A binder for this site on a Shewanella cupin domain-containing protein faces a mixed surface: a strand with backbone groups available for hydrogen bonding, flanked by loops where nonpolar and charged side chains lie close together. Covering it means burying the nonpolar groups while leaving the polar ones with a partner or with water.

Target sequence: MNRKLNVSDCFDMFSDTFTPKVLLDVNDSRIMLVKIIGDKIPWHCHANEDELLWVMKGNIVVHTRTESVHLCSGELYMVAKGIEHKVTTNELAQVLLIESKSFKHTGETESDITQAAFEYLLENNIATSPS

Starting binder, a 90-residue minibinder: SSESEVLEFLLNMLAGDSEELKARLRRVFEEGIREGEEKVVTVPRPPSVLLEPGEWAEMYVEDRDGRRFRIVTRAEPDGRLTVRIRRLRR

Folding the sequences together gives this model.
């Protein structure tokens, strides 16, 4: 479904922090919105997916074990799969996330379907289909 | 503890709007997970979960005390969701 969206307006539709909201899917990628403040995200990594963080408003710091990268509005950073990171900020930040929906795999090996459940932001008006 | 850094992260990232999954996860962390131990939670799959039957997601998380966890979430063929939380020995 093709629809124009204003990302700033979409951020105005929710007040939750730390809970990503799915905006839409593009092929095998999922675009999500999240609001972040403080230092509540622990060190973590996603074993099988890259994660792109794109600051729409405010500032964040993306910490890896080897560097700390400050991102202002309009700036982005890609965290490669398997790379431990955490995110901090001293003010409310609006962040757009791009992640893989899933990786196809075969059989019973412990590889990698990414994705916990996320709430859809615009259930009846989002361009993605329900599963 | 129900207020552990890892618990809160999982509540935000995995449980979505499923109060049952949240309650089960809080219980697991209140009881604690021993090094090398795995806890398994199975709940009705929340409607917001996008995993196809047989698919699973894997992540690693480290708390402020250096305890490391492997978390695997699987959509079961029978319509349930299984979350496996293993505390790593490293």
């Amino acid at each position: 479904m093709n629809r124009k969206l204003n990302v700033s307006d979409c951020f105005d539709m929710f007040s939750d922090t730390f809970t990503p909201k799915v905006l839409l899917d593009v092929n095998d990628s999922r675009i999500m919105l999240v609001k972040i403040i403080g230092d509540k995200i622990p060190w973590h990594c996603h074993a099988n997916e890259d994660e792109l963080l794109w600051v729409m408003k405010g500032n964040i710091v993306v910490h890896t074990r080897t560097e700390s990268v400050h991102l202002c509005s309009g700036e982005l950073y890609m965290v490669a799969k398997g790379i431990e990171h955490k995110v901090t900020t001293n003010e409310l930040a609006q962040v757009l996330l791009i992640e893989s929906k899933s990786f196809k795999h075969t059989g019973e090996t412990e590889s990698d379907i990414t994705q916990a459940a996320f709430e859809y932001l615009l259930e009846n008006n989002i361009a993605t289909s329900p599963s | 503890s129900s207020e552990s850094e890892v618990l809160e992260f999982l509540l935000n990232m995995l449980a979505g709007d499923s109060e049952e999954l949240k309650a089960r996860l809080r219980r697991v962390f209140e009881e604690g997970i021993r090094e090398g131990e795995e806890k398994v939670v199975t709940v009705p799959r929340p409607p917001s979960v996008l995993l196809e039957p047989g698919e699973w997601a894997e992540m690693y998380v480290e708390d402020r005390d250096g305890r490391r966890f492997r978390i695997v979430t699987r959509a079961e063929p029978d319509g349930r969701l299984t979350v496996r939380i293993r505390r790593l020995r490293r």

All structures and binding outcomes here are computed predictions, not measurements. At the start, the binder's second strand pairs with the target's strand, Y60 with target C45 and E62 with target W43, while its first helix lies against target F18, P20 and P42.

The first design, A57L+R68Y, changes A57 on the second strand, which grazes target I113 to A116, and R68 on the third, which forms a salt bridge with target E84 close to the positive R65. It ranks higher than the start and becomes the current lead. The binder shifts, L57 and Y68 make only light contact, and binder R90 takes over the bridge to E84. Neither substitution can be credited separately.

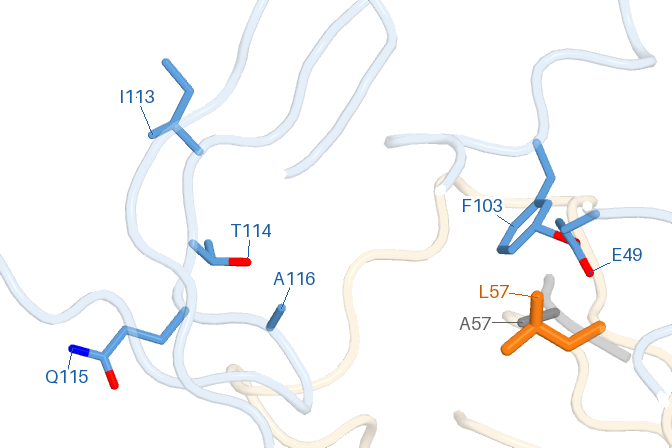
A57L, with the old side chain gray, the new one orange, and target residues including E49 and I113 to A116 blue. Each close-up shows one of several predicted models, with close polar atoms joined by dashes; the text follows the consensus of the predictions, so the two can differ.

V61L enlarges a valine on the pairing strand that rests on target P42 and H44. Predicted affinity falls sharply. The binder can no longer be placed reliably, so its contacts are unknown; possibly leucine is too long for the space.

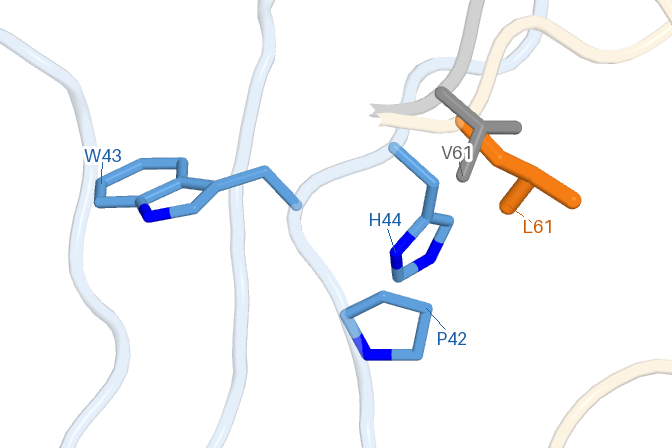
V61L beside target P42, W43 and H44.

P47L replaces a binder loop proline that has no consistent contact with the target. This design ranks higher, and the current lead now carries P47L+A57L+R68Y. Leucine finds no regular partner either, but the binder moves, so freeing the backbone from proline's ring may let the loop settle differently.

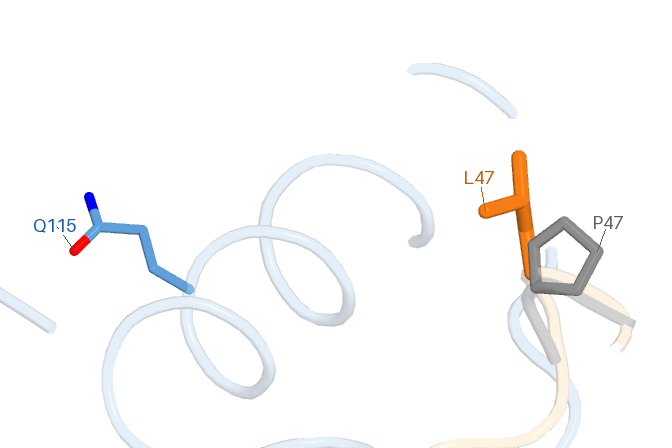
P47L with target Q115.

T42V exchanges a hydroxyl for a methyl on the binder's first strand, at a position outside the interface. Predicted binding is weaker. Valine also stays off the target, while the binder shifts and its N12 loses a backbone hydrogen bond to target T19. The effect appears indirect.

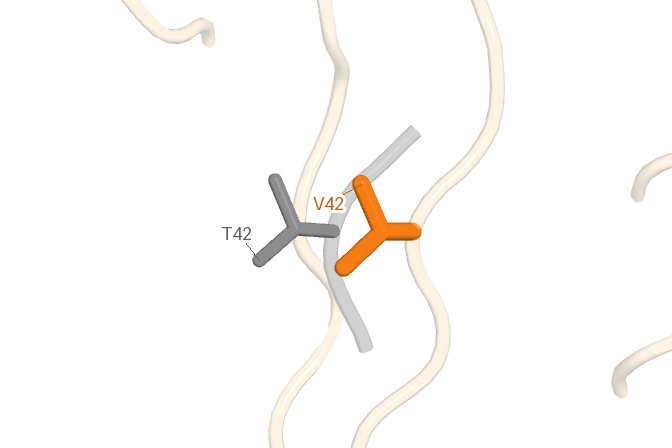
T42V, with no target residue near enough to show.

L50E puts a charge in place of a loop leucine that lies against target V22 and A117 and makes a backbone hydrogen bond to R30. The design ranks lower. Glutamate forms a salt bridge with R30 and touches target Y120, but an ion pair probably fails to repay the lost nonpolar packing and the cost of desolvation.

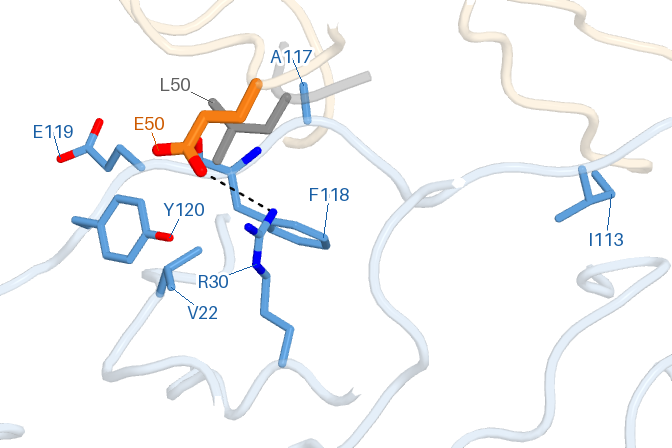
L50E among target V22, R30, A117 and Y120.

In the first helix, M13K replaces a methionine that contacts target P20 and S131. Predicted affinity falls. Lysine pairs with target E99 in a shifted complex that lacks the bond from binder N12 to target T19. Again, a new salt bridge seems to be worth less than the contacts it displaces.

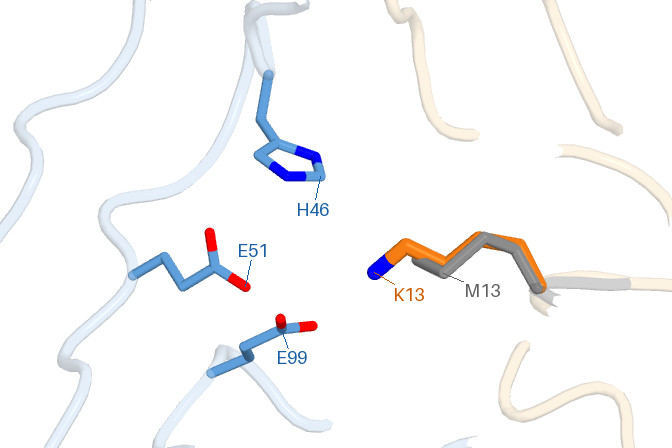
M13K near target H46, E51 and E99, with the old binder overlaid on the new pose.

V61A+E62I alters the valine over target P42 and H44 together with the glutamate that pairs with the target W43 backbone and bridges to R65, near the negative E84. The design ranks far lower. Alanine reaches only H44, and isoleucine keeps the backbone bond and leans on W43 but cannot form the bridge. Either loss could contribute.

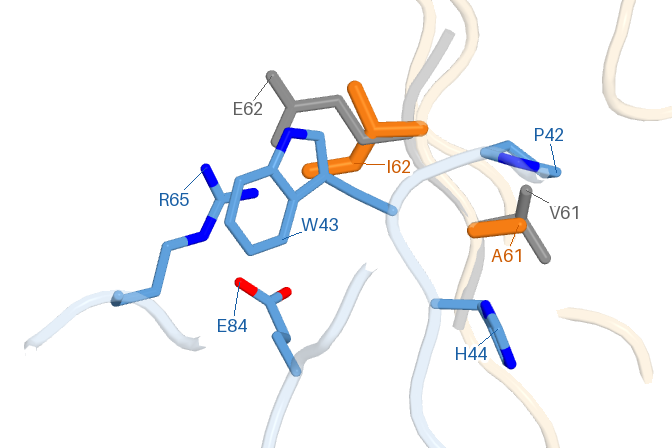
V61A+E62I with target P42, W43, H44, R65 and E84.

E52D shortens an acidic loop residue that only brushes target K104, E108, S111 and I113. Predicted binding is essentially unchanged, and the current lead stays. Aspartate skims target K101 instead, suggesting that neither side chain contributes much in this setting.

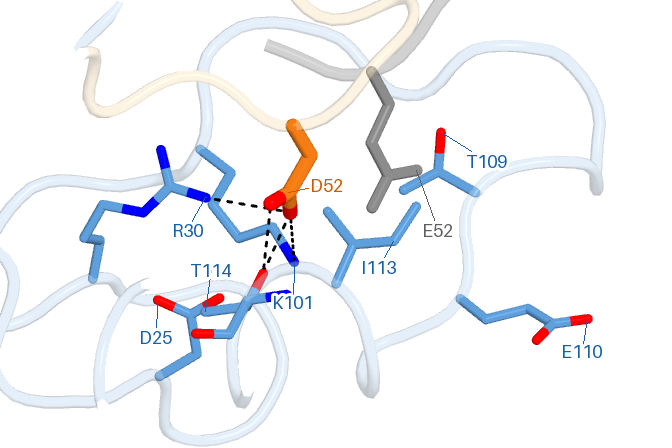
E52D with target residues including D25, R30, K101 and I113.

N12R+E52D repeats that substitution and also replaces the helix asparagine that touches target F18 and bonds to T19. The pair is predicted to destabilize the complex. Arginine keeps F18 but loses the T19 bond, while D52 hydrogen bonds to the backbone of target K104 and H105. Since E52D alone is neutral, N12R is the likelier cause.

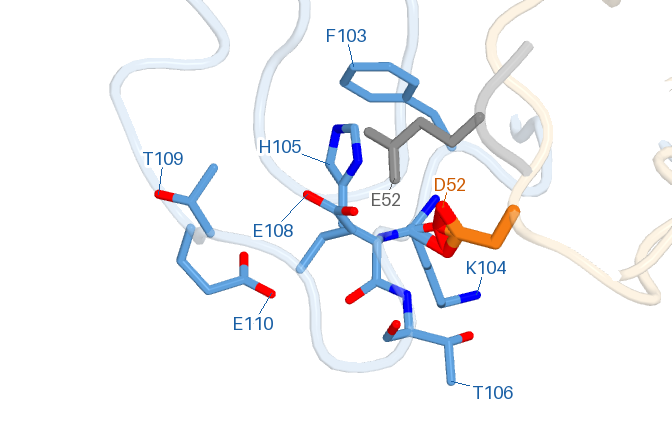
E52D beside target F103, K104, H105 and T106.

M59F places a ring on the pairing strand, where methionine lightly contacts target C45, H46 and S131. It ranks lower. Phenylalanine remains just as loosely engaged, near target C45, H46 and A47, and the contacts do not explain the drop.

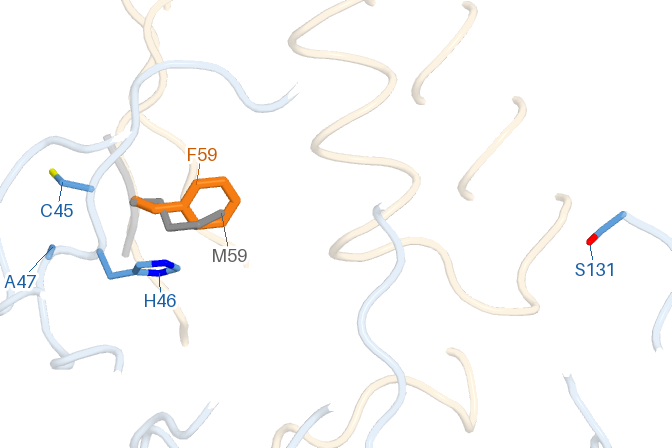
M59F with target C45, H46, A47 and S131.

F9Y adds a hydroxyl to the helix phenylalanine seated on target P42 and H44. Predicted binding is much weaker. Tyrosine keeps both contacts, adds target I41 and hydrogen bonds to H44, but the binder moves. Accommodating the hydroxyl may disturb the overall fit by more than the bond repays.

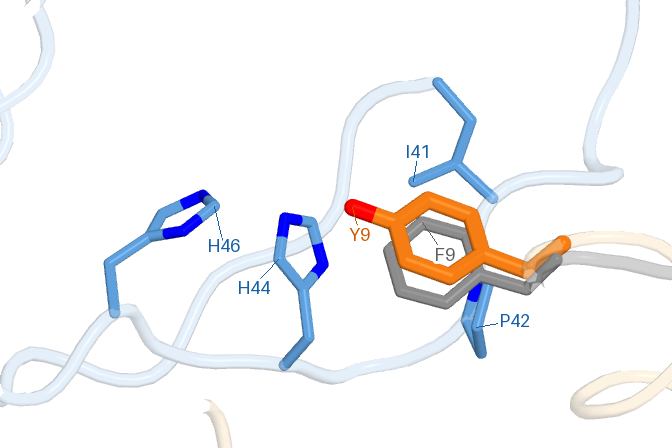
F9Y against target I41, P42, H44 and H46.

E55Q+E62D modifies both ends of the second strand: E55 lies on target S102 and F103, and E62 engages target W43 and R65. Predicted affinity falls. Q55 hydrogen bonds to S102 and D62 retains both backbone bond and salt bridge, but binder R64 loses its bond to the target D39 backbone. The lost charge at 55 or the shorter reach at 62 could be responsible.

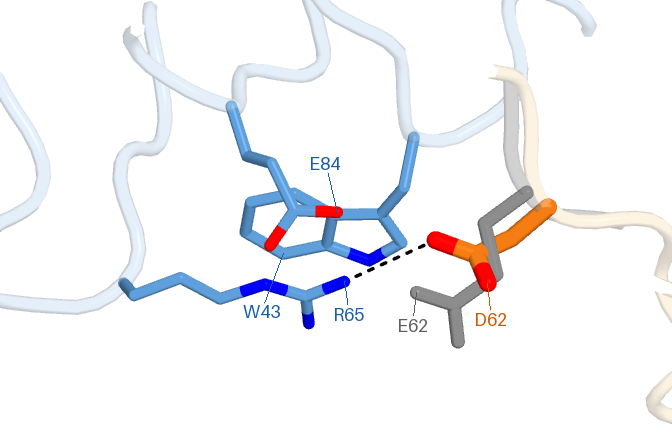
E62D with target W43, R65 and E84.

E62M removes the charge that pairs with target R65 and sits near target E84. This design ranks below the current lead. Methionine preserves the backbone bond and rests on target W43, but the R65 bridge disappears, as does that between binder R90 and E84. Glutamate thus appears useful here despite its acidic neighbour.

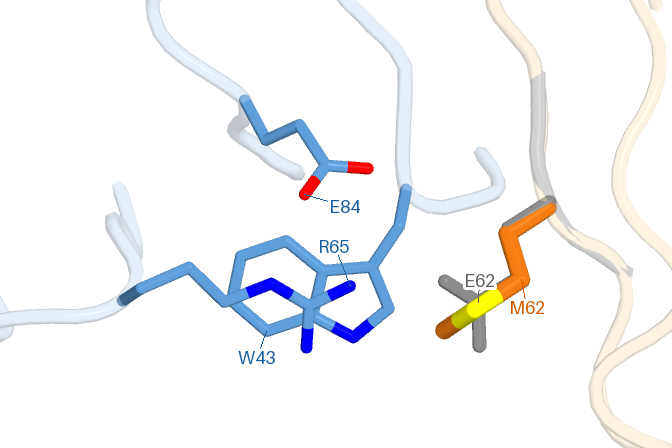
E62M alongside target W43, R65 and E84.

F9W sets a larger ring where phenylalanine meets target P42 and H44. It is predicted to destabilize the complex greatly. Tryptophan also reaches target F18 and I41, but binder N12 loses F18 and T19, and binder E5 leaves P42. The extra bulk probably pushes the helix out of position.

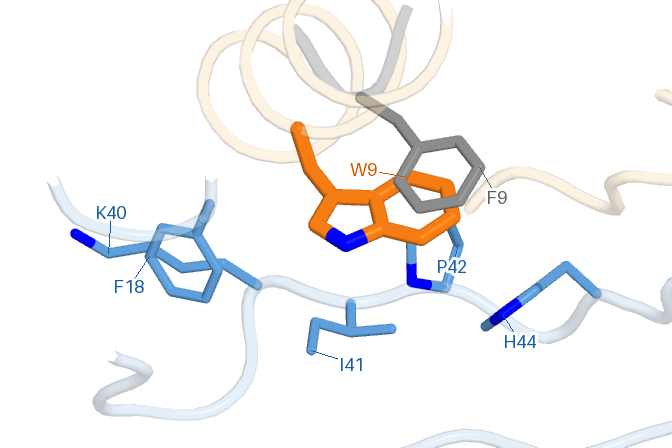
F9W among target F18, K40, I41, P42 and H44.

V61R brings a long, charged side chain to the valine's place on target P42 and H44. The design ranks far lower. No dependable binding arrangement emerges, which, as with leucine, is consistent with a tight space suited to a compact nonpolar residue.

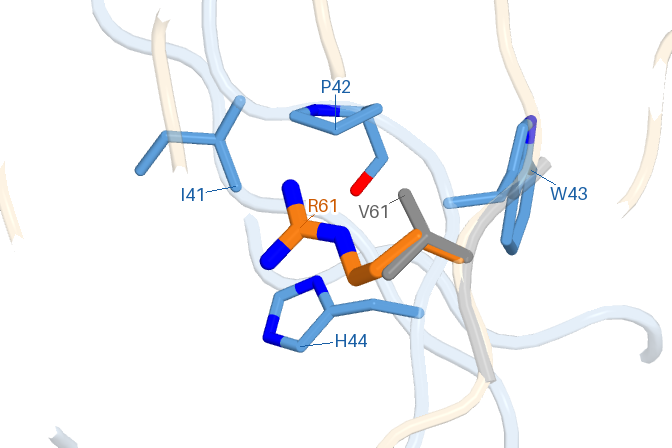
V61R overlaid on the earlier design's pose, with target I41, P42, W43 and H44.

F9L+E55R replaces the ring on target P42 and H44 and the glutamate on target S102 and F103. Predicted binding is weaker. Leucine contacts target F18 and I41 instead, arginine has no lasting partner, and the helix loses its hold on target T19 and P20. Both substitutions give up contacts, and their shares cannot be separated.

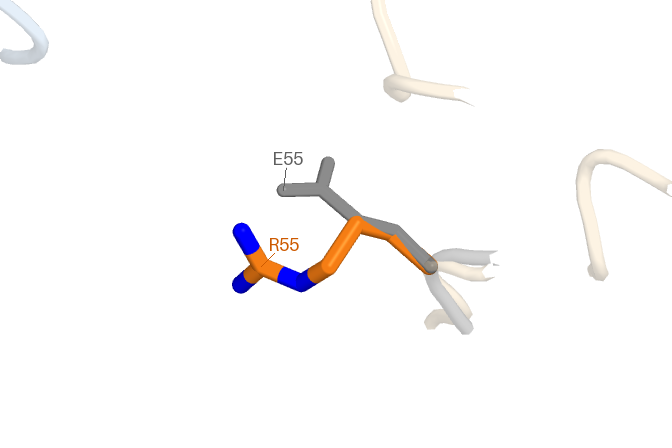
E55R, with the old binder overlaid on the new pose and no target residue within drawing range.

V49A trims a binder loop valine that touches P130 near the target's C terminus. Predicted affinity rises sharply, making this the current lead. Alanine has no consistent contact itself, but the binder resettles: E55 forms a salt bridge with target R30 and lies against K101, and binder W56 pairs backbone to backbone with target S102. Contacts with target P20 and V22 are lost. Releasing P130 may allow the second strand to engage more fully.

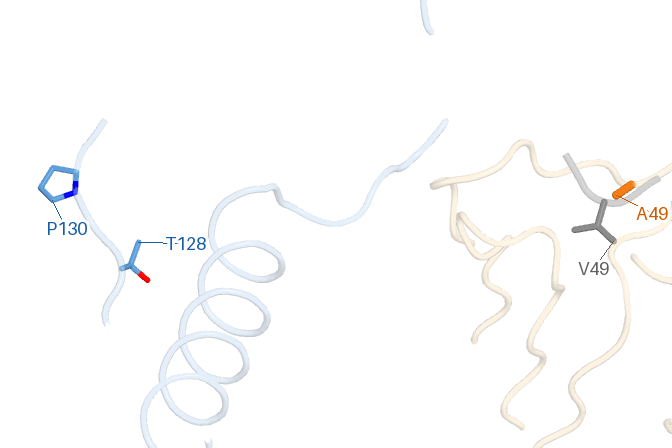
V49A near target T128 and P130.

F9I+V61M changes both binder residues that share target P42 and H44, with F9 now also touching I41. The design ranks far below the current lead. Methionine keeps the valine's partners, but isoleucine moves to target F18 and K40, and the bond from binder N12 to target T19 breaks. This fits the apparent sensitivity of both positions to shape, without isolating either.

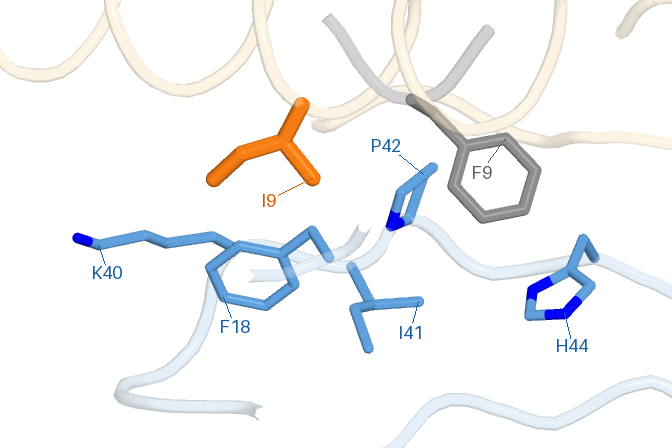
F9I with target F18, K40, I41, P42 and H44.

The best design overall is P47L+V49A+A57L+R68Y, which ranks far higher than the start and has a confidently predicted interface.

Its sequence: SSESEVLEFLLNMLAGDSEELKARLRRVFEEGIREGEEKVVTVPRPLSALLEPGEWLEMYVEDRDGRYFRIVTRAEPDGRLTVRIRRLRR

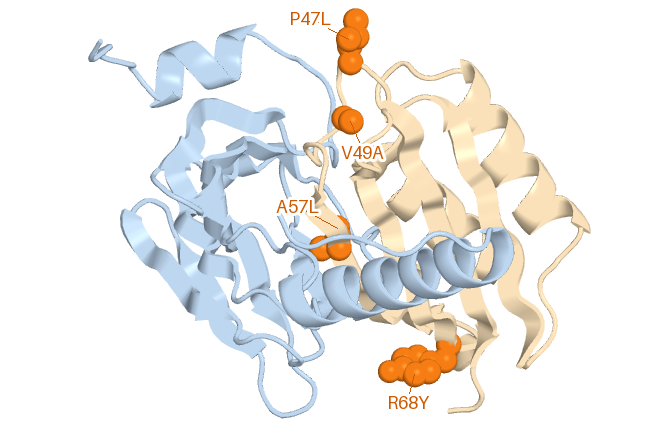
The whole final complex, with the target pale blue, the binder pale orange and the substituted side chains as orange spheres.

The predictions favor a binder whose second strand pairs with the target backbone, through W56, E58, Y60 and E62 to target S102, A47, C45 and W43. Over target P42 and H44 they favor phenylalanine at binder position 9 and a compact valine at 61. Around this core they favor asparagine at 12 for target T19, and glutamates at 62 and 55 for target R65 and R30. In the binder loop, leucine at 47 and a small alanine at 49 improve predicted binding, apparently by changing how the binder sits. The predictions argue against resizing or adding polarity at 9 and 61, and against trading the nonpolar residues at 13 and 50 for charged ones, even when a new hydrogen bond or salt bridge results.